Tuning a nanobody against ribonuclease VapC

The target is ribonuclease VapC from Verrucomicrobiota.

Target sequence: MIYFDSAYIAKFYLTEPDSARVKALAEAEGQVCCSIVGRVEVAQVFHRKFREDQVNREEARALFDQFDADCAAGLWTWLPLTHELAIEAAGAFRGLAPELALRTADAIHLASAKQHGLRAVFTNDSRMLAAAGAFKLGGKSI

Starting nanobody sequence: DVQLVESGGGLVQPGGSLRLSCAASESISGIQMLAWYRQGPGEQRELVAVIFSNGGTFYADSVKGRFTISRDNAKNMVYLLMSNLRPEDTAVYYCNRLSEDPWGQGTQVTVSS

This is the structural model for those sequences.
């Protein structure tokens, strides 16, 4: 089981230079997990593409429909955002180095990966990569 | 950049079938979403069908049940099988990625007696 951030999951729906490599990694590992907050983030990515005129309404509908179908089919393993997880994510900021500009959702991703026994998080986000060690995780980018 | 070239259009009678082809200049295995669009005379270009890299599909309501989109990553091809064609399916058909400009030249489909 491998942990992807929401941007890595979005690459399955929107073509980016690394999409082929990201998909190949997921297929080799067999199971991909992410915090349930990432499900909201992927939906927001589709809405942003629509707001920015990179897709029209019917194209956005196609993206939303396919993502919902994949979720219902169990393609993505969504990890719950619990009360205990939120406390752990918030607590992580107490000792975080001041140059690490970790955002709220980033901390939830890292805390979720740690809580579920993952050893790494796959992301291209420099903030998550830099902060992964604070959660005793490896930050990996492909 | 991937270049996508449409072919397979032609004149067909109502109720007939036709298969359109879209040849890519390089590997499509990394392209998550490929689509067919069409533009009728004096009309705006409309989405017809989408195929995702995992095999998922989306169809416009006007073609659902009559058209089938498919992709062959090994041959770098996208196909549109059109069945039970109607005069209102007459259009120039285009193959593209959702986030890409520019458009190809398209392939003309004419459904007429």
């Amino acid at each position: 089981m491998i942990y992807f951030d929401s941007a890595y999951i979005a690459k399955f729906y929107l073509t980016e230079p690394d999409s082929a490599r990201v998909k190949a990694l997921a297929e080799a590992e067999g199971q991909v997990c992410c915090s349930i907050v990432g499900r909201v983030e992927v939906a927001q990515v589709f809405h942003r593409k629509f707001r920015e005129d990179q897709v029209n309404r019917e194209e956005a509908r196609a993206l939303f429909d396919q993502f919902d179908a994949d979720c219902a089919a169990g393609l993505w393993t969504w990890l719950p955002l619990t009360h205990e997880l939120a406390i752990e994510a918030a607590g992580a900021f107490r000792g975080l180095a001041p140059e690490l500009a970790l955002r709220t959702a980033d901390a939830i991703h890292l805390a979720s990966a740690k809580q579920h026994g993952l050893r790494a998080v796959f992301t291209n986000d420099s903030r998550m990569l830099a902060a992964a060690g604070a959660f005793k995780l490896g930050g990996k980018s492909i | 950049d991937v270049q996508l070239v449409e072919s397979g259009g032609g004149l067909v009678q109502p109720g007939g079938s036709l298969r359109l082809s879209c040849a890519a200049s390089e590997s499509i295995s990394g392209i998550q979403m490929l689509a067919w669009y069409r533009q009728g005379p004096g009309e705006q270009r409309e989405l017809v069908a989408v195929i995702f890299s995992n095999g998922g599909t989306f169809y416009a309501d006007s073609v659902k049940g009559r058209f089938t989109i498919s992709r062959d990553n090994a041959k770098n091809m996208v196909y549109l099988l059109m069945s039970n064609l109607r005069p209102e399916d007459t259009a120039v058909y285009y193959c593209n990625r959702l986030s890409e400009d520019p458009w190809g030249q398209g392939t003309q489909v004419t459904v007429s007696s």

Every structure and binding outcome here is a prediction drawn from a modelled interface, not a measurement.

Q: The first round tries S53M in the binder's CDR2 loop, where the serine hydrogen-bonds to target K23. Plainly put, is this substitution predicted to help or harm binding?

A: It harms predicted binding, so the starting design stays. Methionine rests against target K23, but the hydrogen bond is gone. A flexible, greasy chain probably offers too little in exchange for that polar contact.

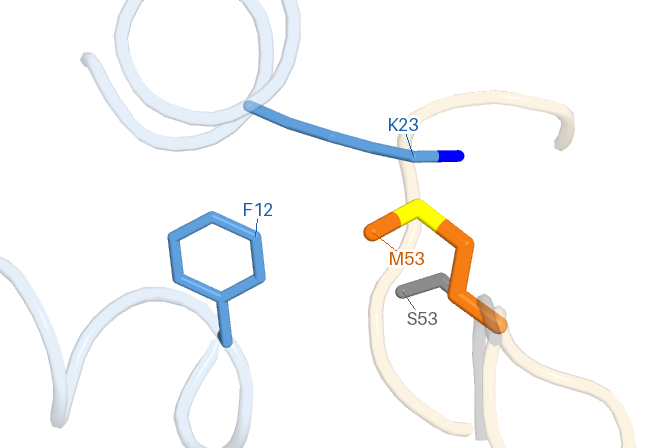
S53M is shown with target F12 and K23, with the old side chain in gray, the new one in orange and target residues in blue. Each close-up shows one of several predicted models, with close polar atoms joined by dashes; some don't hold up in repeat predictions, and the text doesn't count them.

Q: Binder G56, also in CDR2, only grazes target Q66. Would G56L be a step backward?

A: Yes, predicted binding worsens sharply, and glycine stays. The variant has no reliably modelled pose, so its contacts are unknown. Leucine may crowd the site, or the loop may need a backbone shape that glycine adopts more easily.

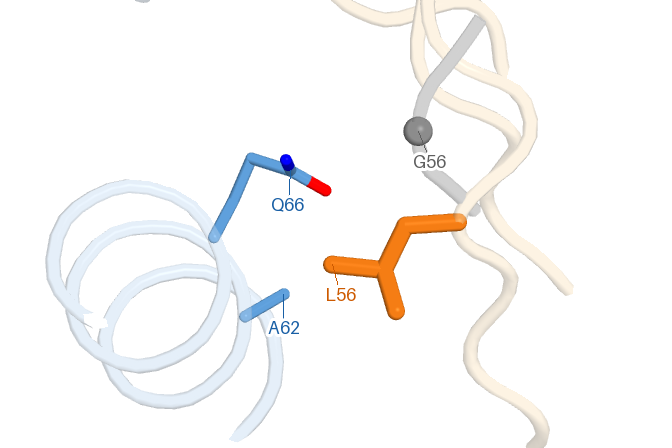
G56L is shown with target A62 and Q66.

Q: In CDR2, binder F58 lies against R61 and A62 on a target helix. Is F58K favourable or unfavourable for predicted binding?

A: Strongly unfavourable, and phenylalanine is kept. The binder can no longer be placed with confidence. A likely reason is that lysine removes a flat packing surface while bringing a positive charge near the target's arginine.

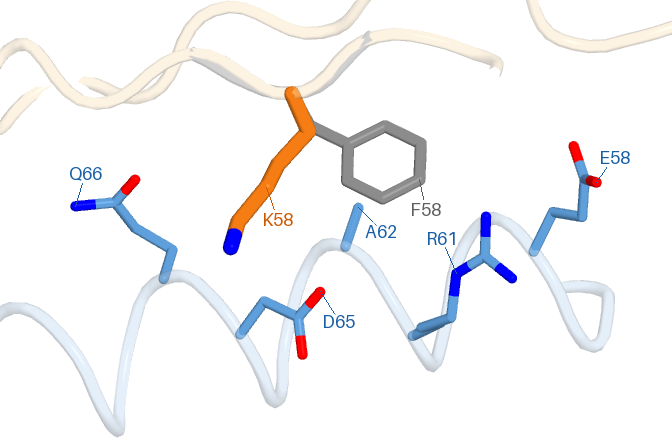
F58K, laid onto the earlier design's pose, is shown with target E58, R61, A62, D65 and Q66.

Q: Binder Q32, in CDR1, touches target F12, Y13 and S19, and its backbone hydrogen-bonds to target T15. How does Q32V rate: helps, hurts or neutral?

A: It hurts predicted binding, so glutamine remains. No dependable pose emerges. Short, branched valine may fail to reach the surface that glutamine covers.

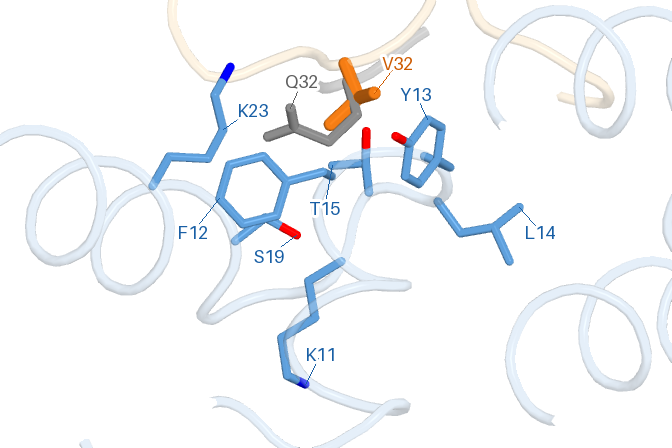
Q32V is shown with target residues including F12, Y13, T15 and S19.

Q: In CDR3, binder L98 sits against target E59. Does L98F help or harm binding in the model?

A: It helps, and L98F joins the best design so far. Phenylalanine keeps the contact with target E59 and also reaches target L63, although binder M33 loses its own contact with that leucine. The larger ring plausibly covers this nonpolar spot on the helix better.

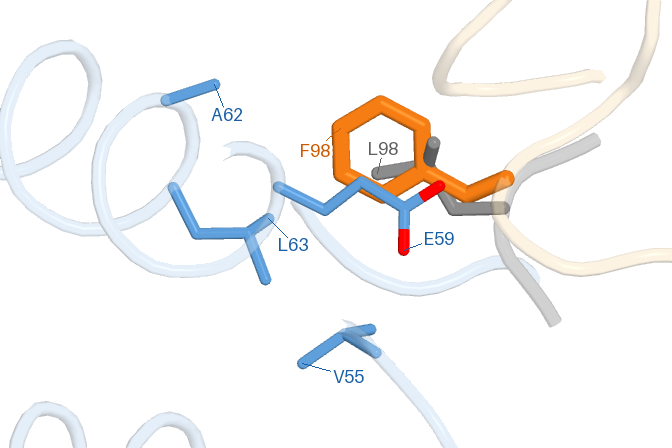
L98F is shown with target V55, E59, A62 and L63.

Q: With L98F in place, the next round returns to binder S53, the hydrogen-bond partner of target K23. Would S53W be a step backward?

A: No, it is a large predicted step forward, and the best design so far becomes L98F+S53W. Tryptophan nestles against target F12, Y13 and K23. Elsewhere, the backbone of binder S29 gains a hydrogen bond to target K23, binder E100 gains one to target T15, and binder M33 regains target L63. Binder Q32 gives up its contact with target Y13 and its backbone bond to T15.

Methionine and tryptophan both sacrifice the serine's hydrogen bond, but only tryptophan engages the target's aromatic pair. That broader packing probably repays the loss, perhaps aided by the shifts around it.

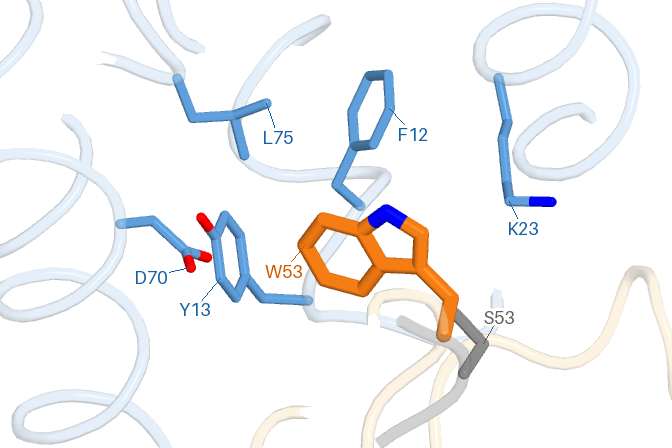
S53W is shown with target F12, Y13, K23, D70 and L75.

Q: Binder M33, in CDR1, now touches target Y13, L14 and L63. Is M33V favourable or unfavourable for binding?

A: Neither; it looks neutral in the prediction, and methionine stays. Valine touches only target Y13, and binder E100 lets go of target T15. Meanwhile, binder Q32 gains hydrogen bonds to target T15 and the backbone of F12, plus contact with S19. These gains may offset the losses.

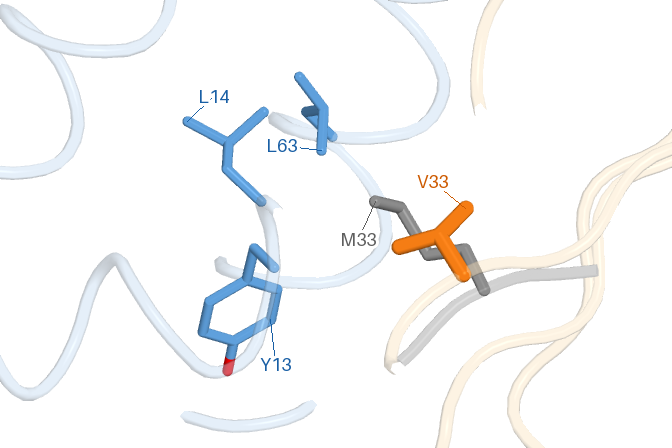
M33V is shown with target Y13, L14 and L63.

Q: Binder N54, in CDR2, hydrogen-bonds to target D70. Does N54E help, hurt or make no difference?

A: It hurts predicted binding badly and is dropped. Glutamate finds no lasting partner, and the links from binder S29 to target K23 and from binder E100 to target T15 disappear. Asparagine can donate a hydrogen bond to aspartate, whereas negatively charged glutamate cannot and is probably repelled. New contacts from binder Q32 to target L14 and S19 apparently do not compensate.

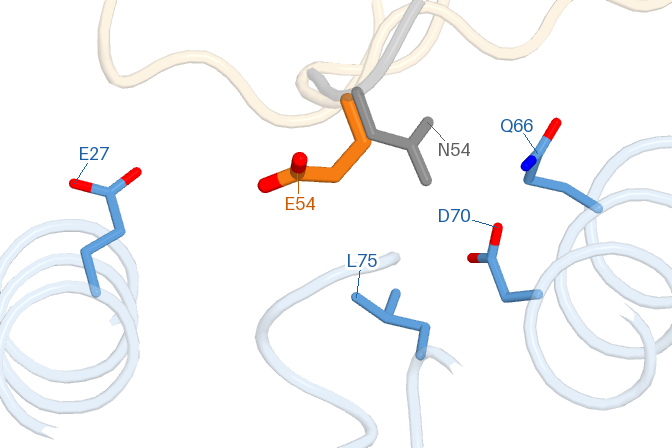
N54E is shown with target E27, Q66, D70 and L75.

Q: Binder F52, in CDR2, presses against target A62 and Q66. Is F52Y expected to help or harm binding?

A: The predicted harm is large, so phenylalanine stays. Tyrosine still touches target Q66 and adds a hydrogen bond to the backbone of target A62, while binder Q32 and F98 pick up target Y13 and A62, respectively. However, binder M33 loses target Y13 and L63, and binder S99 loses its bond to target E59. Making room for the hydroxyl may unsettle the neighbouring contacts, costing more than the new bond returns.

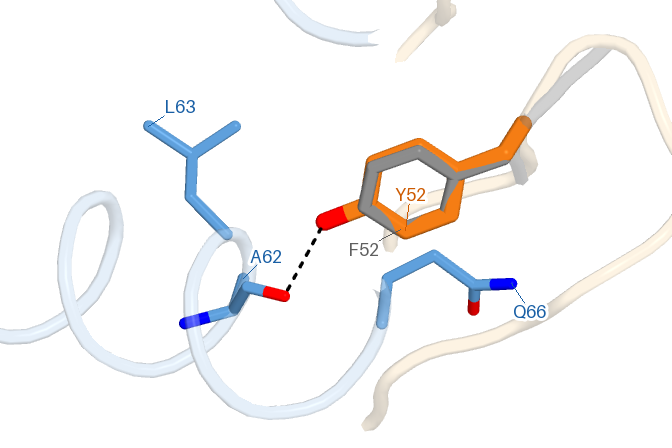
F52Y is shown with target A62, L63 and Q66.

Q: Binder T57, in CDR2, makes only glancing contact with target Q66. Would T57K set the binder back?

A: No, the prediction is more like standing still, and threonine is retained. Lysine also just skims target Q66, while binder Q32 gains contact with target S19. This side chain seems too peripheral to matter much.

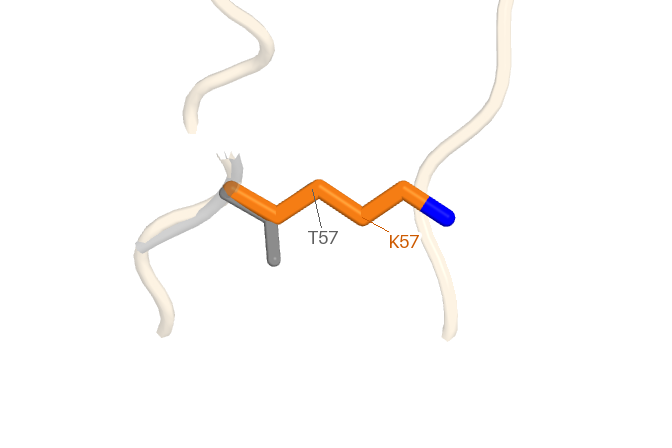
T57K is shown with no target residue close enough to draw.

Q: In CDR3, binder S99 hydrogen-bonds to target E59. Does the model find S99R favourable or unfavourable for binding?

A: Neither, so serine stays. Arginine forms a salt bridge with target E59 and lies against target Q54, V55 and E59. But binder S29 loses its bond to target K23, and binder F52 loses contact with target A62. The exchange may simply come out even.

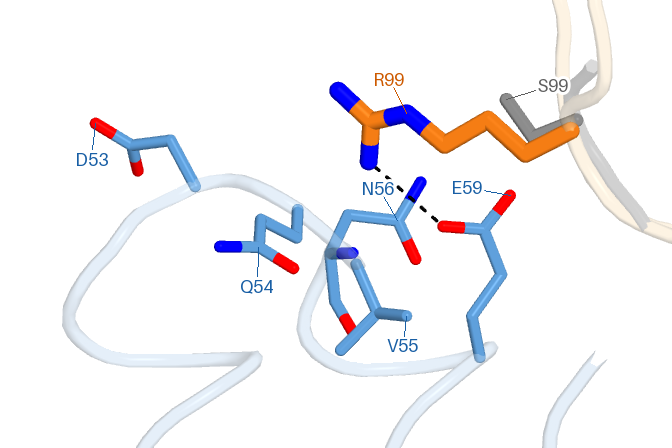
S99R is shown with target D53, Q54, V55, N56 and E59.

Q: Binder Y59, in CDR2, just brushes target R61. How does Y59D rate: helpful, harmful or neutral?

A: Neutral for predicted binding, and it is not carried forward. Despite its opposite charge, aspartate hardly engages target R61, and binder S29 loses its bond to target K23. The charges are probably too poorly placed to pair.

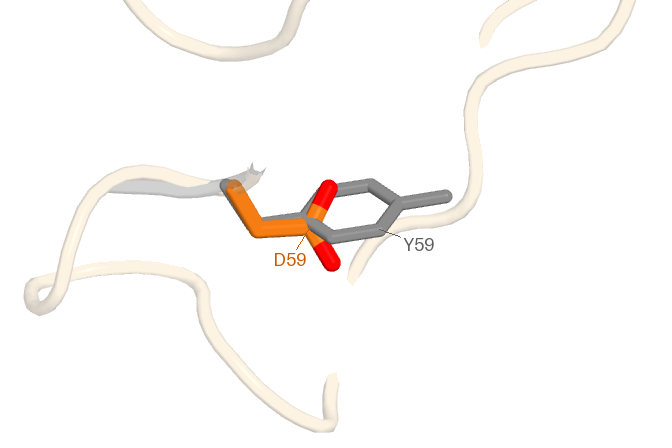
Y59D is shown with no target residue within drawing range.

Q: This round revisits binder F52, whose ring lies on target A62 and Q66. Does F52L help or harm predicted binding?

A: It harms it greatly, leaving no trustworthy pose, and is discarded. Leucine is hydrophobic too, but smaller and not flat. Taken with the tyrosine result, this suggests that the site suits phenylalanine's particular shape.

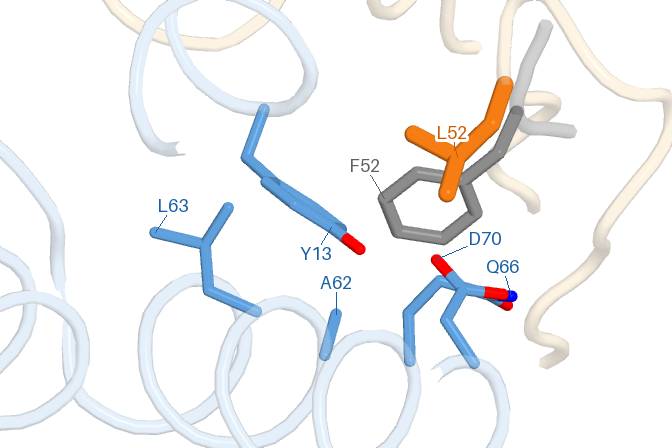
F52L is shown with target Y13, A62, L63, Q66 and D70.

Q: Binder S99 still has its hydrogen bond to target E59. Would S99K be a step backward?

A: No, predicted binding stays about level, and serine remains. Lysine packs against target E59 and forms a salt bridge with it, and binder F58 gains target E58. Binder S29 and E100 lose their hydrogen bonds to target K23 and T15, and binder F52 loses target A62. As with arginine, the bridge may add little because surface charges already interact well with water.

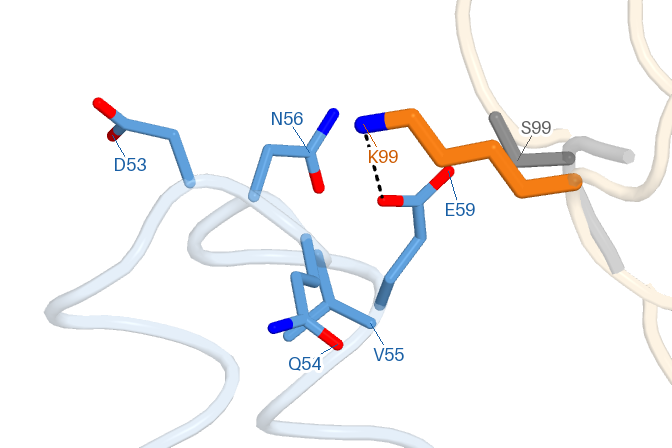
S99K is shown with target D53, Q54, V55, N56 and E59.

Q: Binder Y59 has only its faint contact with target R61. Is Y59Q favourable or unfavourable for binding?

A: Neither; it is predicted to be neutral, and tyrosine stays. Glutamine makes no consistent target contact, while binder Q32 picks up target S19. Together with Y59D, this suggests that the position contributes little.

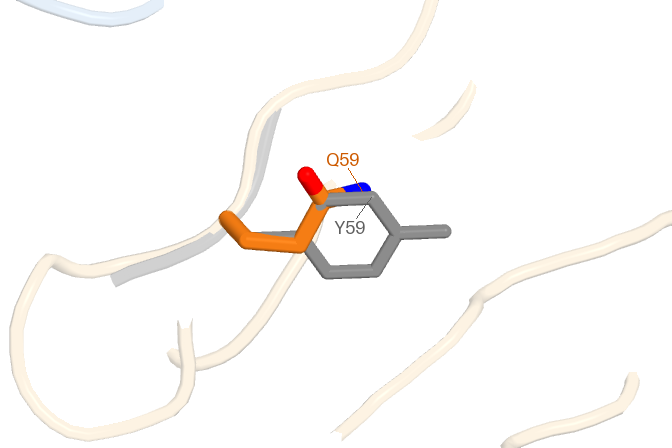
Y59Q is shown with no target residue near enough to include.

The best design overall is S53W+L98F, which has a confidently modelled interface and is predicted to bind far better than the starting nanobody.

Final sequence: DVQLVESGGGLVQPGGSLRLSCAASESISGIQMLAWYRQGPGEQRELVAVIFWNGGTFYADSVKGRFTISRDNAKNMVYLLMSNLRPEDTAVYYCNRFSEDPWGQGTQVTVSS

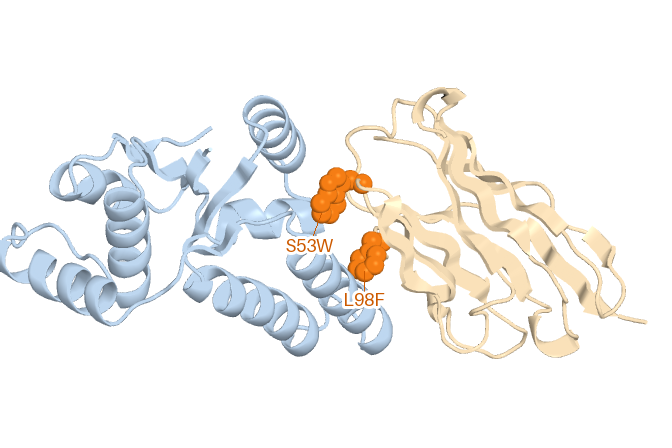
The whole final complex is shown with the target in pale blue, the binder in pale orange and the side chains from S53W+L98F as orange spheres.

So what does this VapC want from a binder? The predictions favour well-fitted aromatic rings against its helices. Binder W53 covers target F12, Y13 and K23, and binder F98 covers target E59 and L63. Binder F52 rests on target A62 and Q66, with binder F58 nearby on target R61 and A62.

Around those rings, the predictions favour a neutral hydrogen-bond donor at binder position 54 facing target D70, glutamine over valine at 32, and glycine over leucine at 56. The binder's framework also takes part, though no round tests it: Y37 hydrogen-bonds to target E59, L47 touches target E58 and E59, and D61 forms a salt bridge with target R61.

In the binder, the predictions argue against tyrosine or leucine at 52, methionine at 53, glutamate at 54 and lysine at 58. Positions 33, 57, 59 and 99 tolerate the substitutions tried without clear benefit. An added hydrogen bond or salt bridge is not enough by itself to improve predicted binding here; both gains come with larger aromatic side chains that reach more of the target's nonpolar surface.